Edits to a nanobody directed at L-dopachrome isomerase

The surface covered by the nanobody was made mostly of loops on L-dopachrome isomerase from Peronosporaceae. It combined a patch of phenylalanines and aliphatic side chains with a proline-rich C-terminal tail and a few polar residues. All structures and binding outcomes described here were predicted by computation, and none came from an experiment.

Target sequence: MPYASVTSNVARCSVDYSAASTAIAETLEESLGFPAQFMMVELNLDVPMILGLNDEPTAYAQVRCIGRIDAERNPKTIAALTKTISEHLKVPAERVYVVLESVKVGNWGANGTTVIPPTN

Starting nanobody: QVQLVESGGGLVQAGGSLRLSCAASGLKSDIFFAGWFRQAPGKEREFVAAIFIGGSTVYADSVKGRFTISRDNSKNTQYLQMNSLKPEDTAVYYCAAVELRSWLSADLEYYWGQGTQVTVSS

Predicted starting complex, target first:
């Protein structure tokens, strides 16, 4: 069950929110192998941010997923997500940061329970 | 009603291989989750491997690189290929499943097999 949070100082009115959120979910489906319908995508726009001591357009992406985050896959995931964010938010790729975190399968909850059956 | 039946367990020497099978009957929808757990004597049941809808796989650290989970949707059967077996892998292995329709509804149900013994001798 992937979750992505993207935070940026770009103006909300300058972004097609629905298109951007959908594109992020589809990028992560391709990269992480979970169907997009199980993706949670959060866009936080109009957030005061700086990078390199200035407030030019920048974005930060934080992705959590049950597995599929490792040294062999990560370069392609980061490249694809950076491209999608840069295109839809109009942030230069060099001003996009991406962090990927693998979550232990037992630590992910949905529908009031763990995604794997409880062992009791 | 849904039944899961494991097979393929047995006695094997360290370094050997086994392939476990879990055949499901009575399913009314696609599988959201298919997985393997194990329980050694005097220990709690622990997660081993899972395959999710869409084909994504997850493994416990202790079996990564040695075990491979797969699923044949046409036979409603999931498999655990266990290579490079160690005495520490000795346990009763249980398969488990969650149907997609159960996951998307308020009536979540887990299905469990009765278990198959795997014994790895040194």

Residues are numbered sequentially along each chain, without an antibody numbering scheme. Each trial made one edit to the nanobody and was compared with the working design, the best up to that point.

1. It would seem from the prediction that changing leucine 108 to proline left affinity lower. In CDR3, the leucine had rested against the target's Thr113, and the variant could not be placed reliably. Proline restricts the backbone and has a shorter reach, so either loop shape or packing may have suffered. The edit was dropped.

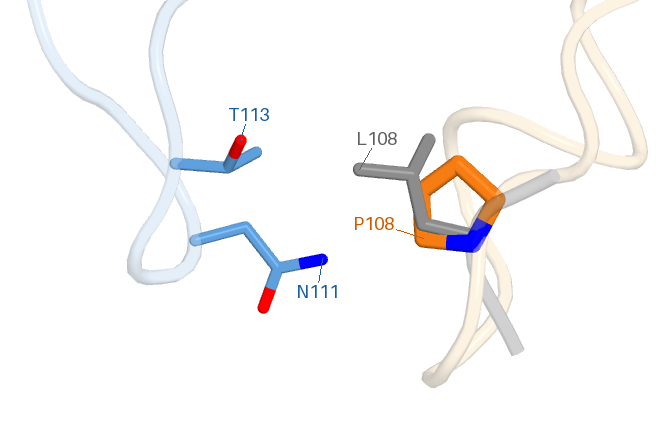
Leucine 108 to proline near the target's Asn111 and Thr113, with the old side chain gray, the new one orange and target residues blue. Dashes in these pictures mark polar contacts in a single prediction; some don't hold up in repeat predictions, and the text doesn't count them.

2. Engineered into the working design, the edit of glycine 54 to methionine greatly loosened predicted binding. This CDR2 glycine had only grazed the target's Gly33 and Pro35, and no dependable arrangement emerged with methionine. The loop may have needed glycine's backbone freedom, or lacked room for a side chain. Glycine stayed.

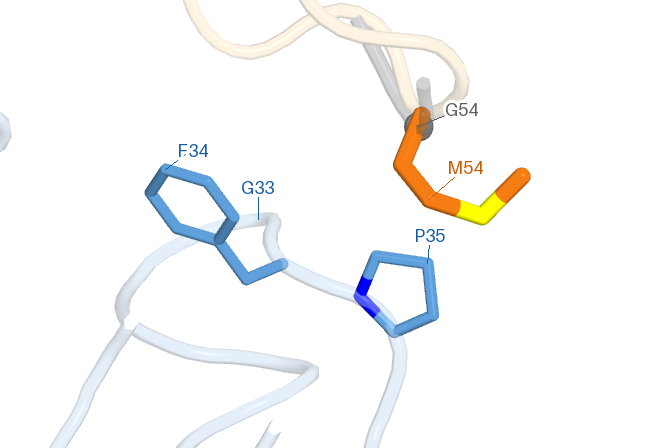
Glycine 54 to methionine, laid onto the earlier design's pose beside the target's Gly33, Phe34 and Pro35.

3. For phenylalanine 52 to histidine, the finding was that modelled binding deteriorated. The CDR2 phenylalanine had lain against the target's Phe34, Val105 and Val115, whereas the variant's position was uncertain. A smaller, more polar ring probably suited these hydrocarbon neighbours less well, and it was not adopted.

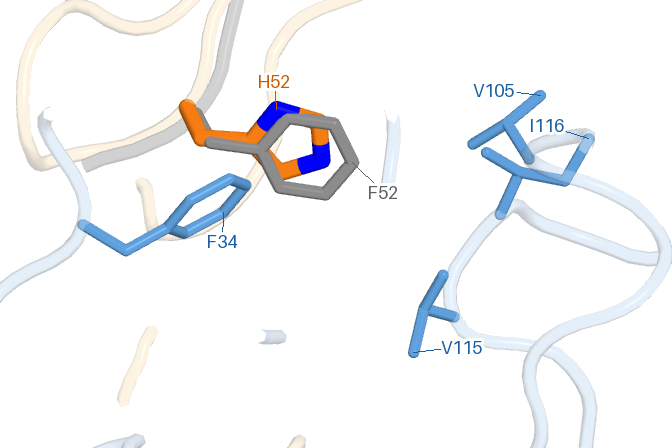
Phenylalanine 52 to histidine, laid onto the earlier design's pose among the target's Phe34, Val105, Val115 and Ile116.

4. In this trial, serine 56 to lysine rendered the binder less adherent in the model. The CDR2 serine had touched the target's Phe34 and hydrogen-bonded to its Arg68. The variant gave no trustworthy complex, but a long, positive side chain beside an arginine could bring both crowding and repulsion. The edit was discarded.

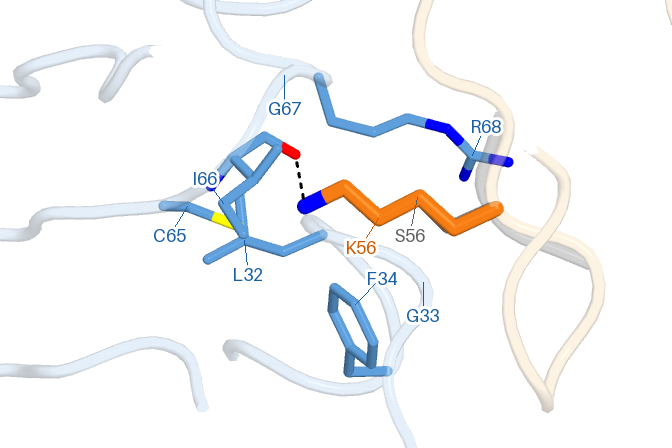
Serine 56 to lysine, with the target's Gly33, Phe34, Ile66 and Arg68 among the residues drawn.

5. Changing phenylalanine 32 to isoleucine appeared to lower predicted affinity. The CDR1 ring had covered the target's Met1 and Phe38, and without it the binding mode was unresolved. Isoleucine is also hydrophobic, which suggested that the size or flatness of the ring mattered. Phenylalanine was retained.

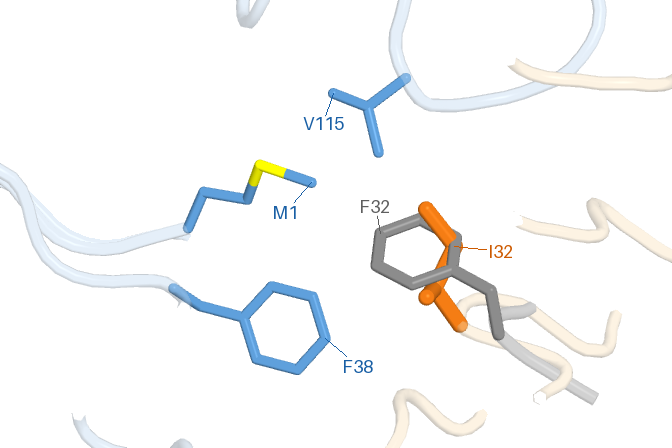
Isoleucine in place of phenylalanine 32, near the target's Met1, Phe38 and Val115.

6. Introduced into the working design, leucine 104 to arginine tightened computed binding. The CDR3 leucine had made no lasting contact, while the arginine hydrogen-bonded to the target's Gln37. Elsewhere, the backbone of the binder's Gly55 lost its bond to the target's Arg68. Replacing an idle hydrophobic group with a long hydrogen-bond donor plausibly outweighed that loss, and the variant became the working design.

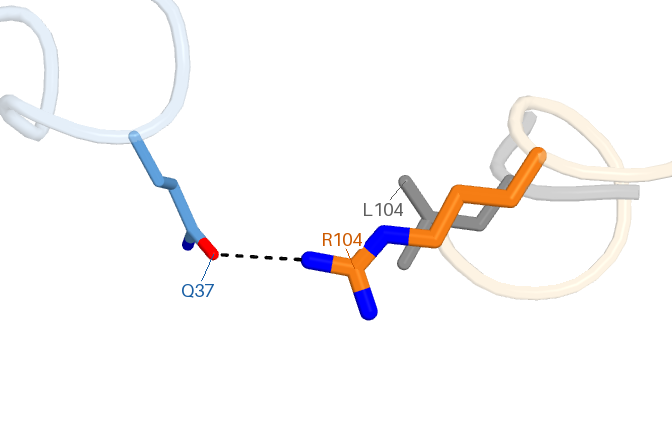
Leucine 104 to arginine, shown with the target's Gln37.

7. The result for phenylalanine 32 to leucine was a sharp deterioration in expected binding. Here too, a ring that met the target's Met1 and Phe38 was removed, and no convincing complex was found. Two differently branched aliphatic residues had now fallen short, strengthening the case for an aromatic one. The edit was set aside.

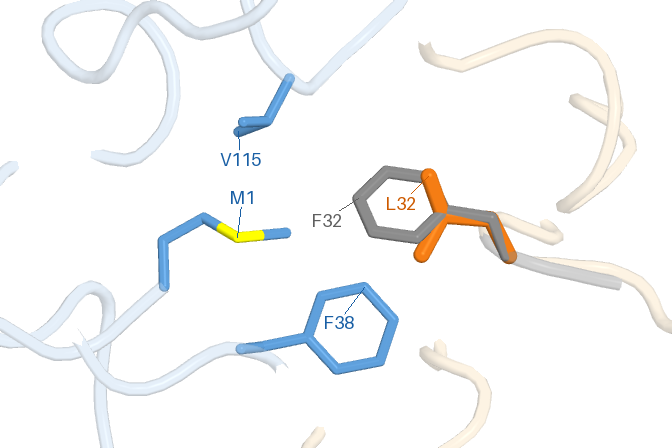
Phenylalanine 32 to leucine, laid onto the earlier design's pose by the target's Met1, Phe38 and Val115.

8. Valine 98 to alanine made the binder less adherent in the prediction. The CDR3 valine had brushed the target's Pro117, and alanine kept no regular contact. The binder's Tyr110 lost its hydrogen bond to the target's Thr113 and gained packing against Ile116, while the binder's Ser56 gained a bond to the backbone of the target's Gly33. Valine may have helped to position its own loop, and it was kept.

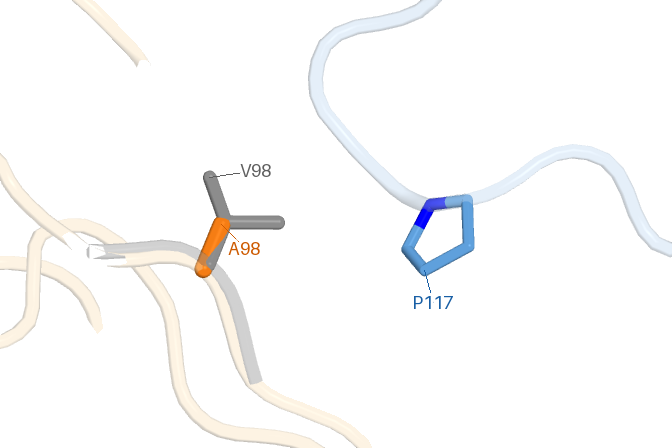
Valine 98 to alanine beside the target's Pro117.

9. It seemed that leucine 100 to glutamine left modelled affinity lower. This CDR3 leucine had pressed against the target's Phe38, which the glutamine scarcely reached. A polar amide was presumably a poorer partner for the ring than a branched hydrocarbon. The working design was unchanged.

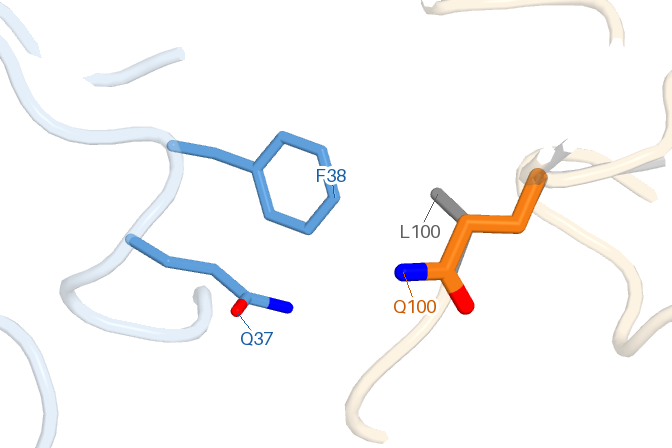
Leucine 100 to glutamine near the target's Gln37 and Phe38.

10. Built into the working design, isoleucine 53 to valine strengthened predicted binding. The CDR2 isoleucine had contacted the target's Pro35 and Phe38, and valine kept the latter contact. The binder's Arg45 gained packing against the target's Thr119, but its Leu100 came away from the target's Phe38 and its Ser105 lost a backbone bond to the target's Asn111. These shifts did not clearly explain the gain, though a smaller side chain may have seated more easily. The edit was carried forward.

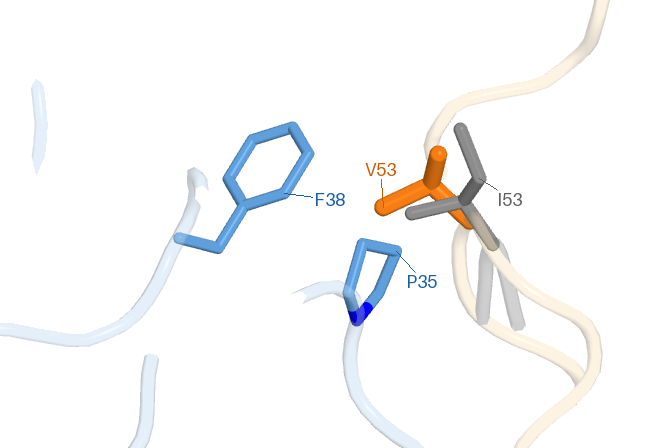
Isoleucine 53 to valine, with the target's Pro35 and Phe38.

11. For phenylalanine 33 to isoleucine, the computed outcome was much poorer binding. The CDR1 ring had lain on Ile116 and Pro117 of the target's tail, and the variant settled into no credible position. Aromatic faces stack well on proline, an interaction that isoleucine probably could not reproduce. The edit was rejected.

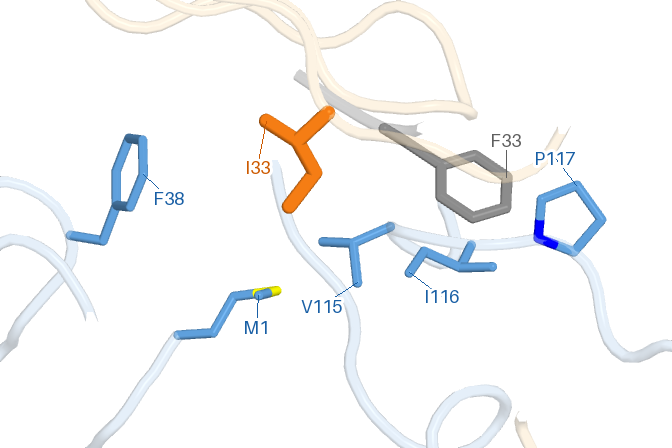
Phenylalanine 33 to isoleucine, with the target's Val115, Ile116 and Pro117 among the residues drawn.

12. In this trial, valine 53 to phenylalanine rendered the binder far less adherent in the model. Both residues touched the target's Phe38, and the variant even recovered hydrogen bonds from the binder's Arg104 and Ser105 to the target's Gln37 and Asn111, respectively. However, the binder's Phe52 parted from the target's Val105. The added bulk may have displaced CDR2, consistent with the earlier preference for valine over isoleucine. Valine remained.

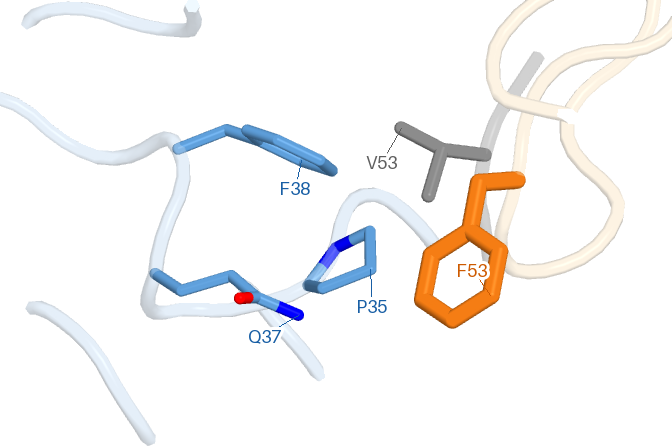
Valine 53 to phenylalanine beside the target's Pro35, Gln37 and Phe38.

13. Serine 56 to alanine appeared to leave predicted affinity higher. The serine had by now been hydrogen-bonding to the backbone of the target's Leu32 and Gly33. Alanine gave up those bonds but kept the packing against Gly33, Phe34 and Arg68, and the binder's framework Lys64 gained a salt bridge to the target's Asp70. Taken with the lysine trial, this suggested a site suited to a small residue, with no need for a hydroxyl. Alanine joined the working design.

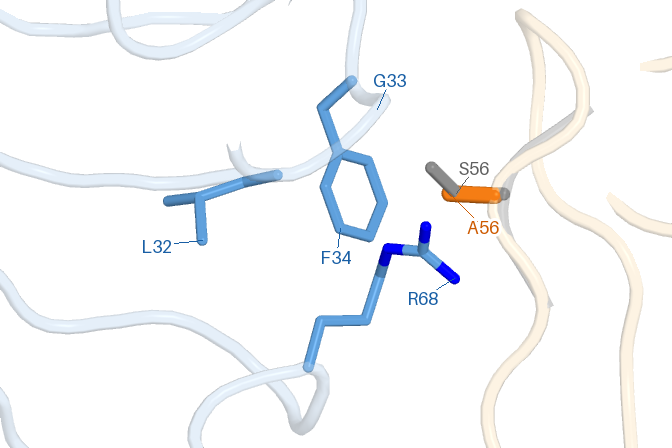
Serine 56 to alanine among the target's Leu32, Gly33, Phe34 and Arg68.

14. Placed in the working design, tryptophan 103 to isoleucine markedly loosened computed binding. The CDR3 tryptophan had spanned the target's Ala110, Asn111, Thr113 and Val115, whereas isoleucine kept only the backbone hydrogen bond to Asn111. Other contacts shifted both ways, with the binder's Phe52 moving from the target's Val115 to Ile116 and its Phe47 and Val58 each losing a partner. The broad indole probably served as an anchor, and it was retained.

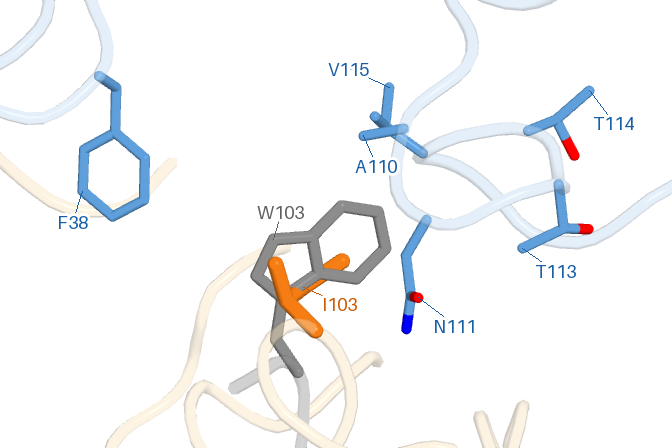
Tryptophan 103 to isoleucine, with the target's Ala110, Asn111, Thr113 and Val115 among the residues drawn.

15. The finding for serine 105 to alanine was that expected binding held about steady. The CDR3 serine had only skimmed the target's Asn111, and alanine had no persistent partner, although the binder's Leu108 regained contact with the target's Thr113. The hydroxyl seemed to contribute little. The edit was not carried forward.

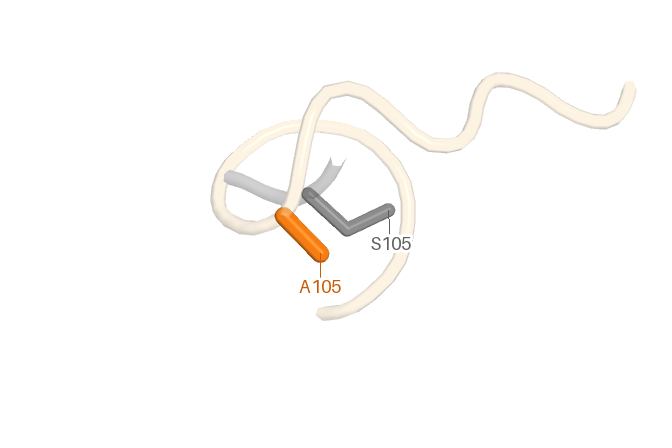
Serine 105 to alanine, with no target residue close enough to be drawn.

16. Phenylalanine 33 to methionine made the binder less adherent in the prediction. Methionine held on to the target's Pro117 but not its Ile116. The binder's Trp103 also lost packing against the target's Asn111, while its Leu108 gained contact with Thr113. A flexible chain apparently replaced only part of the ring's surface, so phenylalanine stayed, as it had against isoleucine.

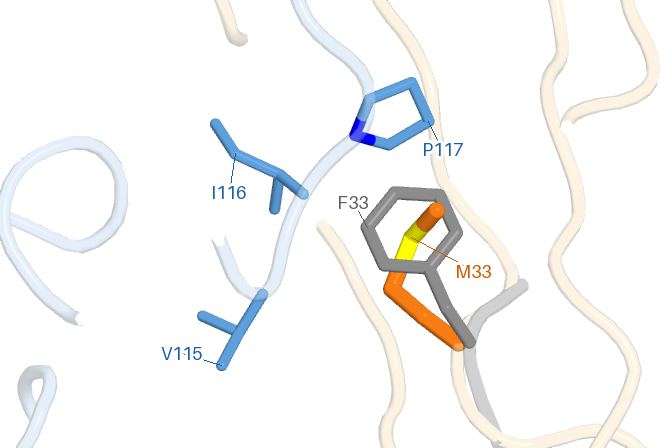
Phenylalanine 33 to methionine along the target's Val115, Ile116 and Pro117.

17. It would seem that serine 105 to glycine left modelled affinity roughly where it was. Like serine, glycine made only glancing contact with the target's Asn111. Together with the alanine variant, this implied that the side chain did little at the interface. Serine was left in place.

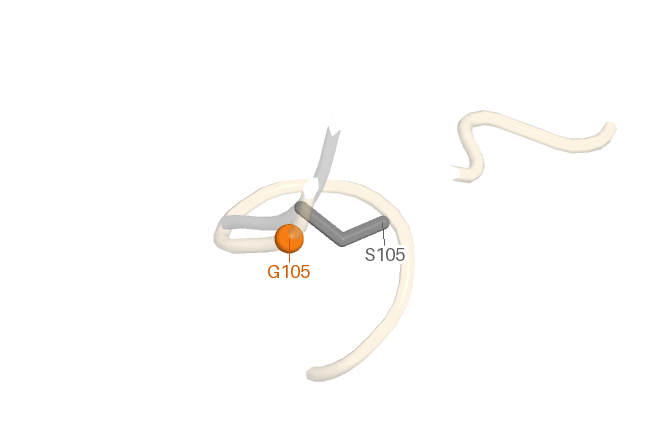
Serine 105 to glycine, with no target residue near enough to appear.

The best design overall came from trial 13 and carried leucine 104 to arginine, isoleucine 53 to valine and serine 56 to alanine. Its predicted binding was far better than that of the starting nanobody, and its interface was modelled with confidence.

Final nanobody: QVQLVESGGGLVQAGGSLRLSCAASGLKSDIFFAGWFRQAPGKEREFVAAIFVGGATVYADSVKGRFTISRDNSKNTQYLQMNSLKPEDTAVYYCAAVELRSWRSADLEYYWGQGTQVTVSS

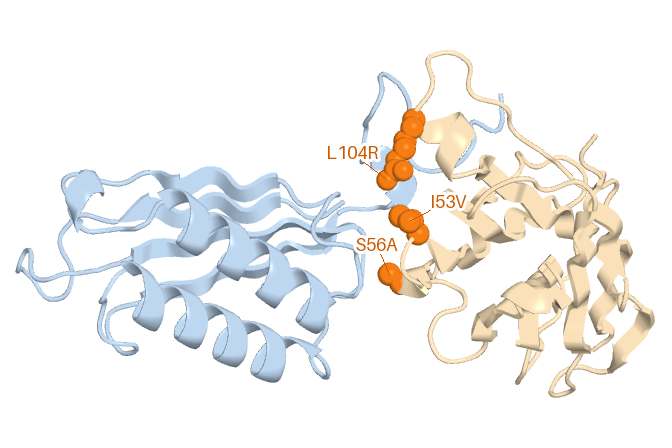
The whole final complex, with the target pale blue, the binder pale orange and side chains that differ from the start as orange spheres.

Against this target, the predictions favored a core of aromatic binder residues: Phe32 on the target's Met1 and Phe38, Phe33 on Ile116 and Pro117, Phe52 among Phe34, Ile66, Val105 and Val115, and Trp103 across the stretch from Ala110 to Val115. The binder's Phe37, Phe47, Tyr110 and Trp112 also covered the tail, but were never varied.

Around that core, the predictions favored small CDR2 residues, namely Val53, Gly54 and Ala56, and the hydrophobic Val98, Leu100 and Leu108 in CDR3. Arginine was preferred to leucine at binder position 104, although its bond to the target's Gln37 was absent from the final model, and position 105 accepted serine, alanine or glycine. The changes to avoid were aliphatic or polar substitutes for the core rings, added bulk in CDR2, a lysine beside the target's Arg68 and a proline at binder position 108.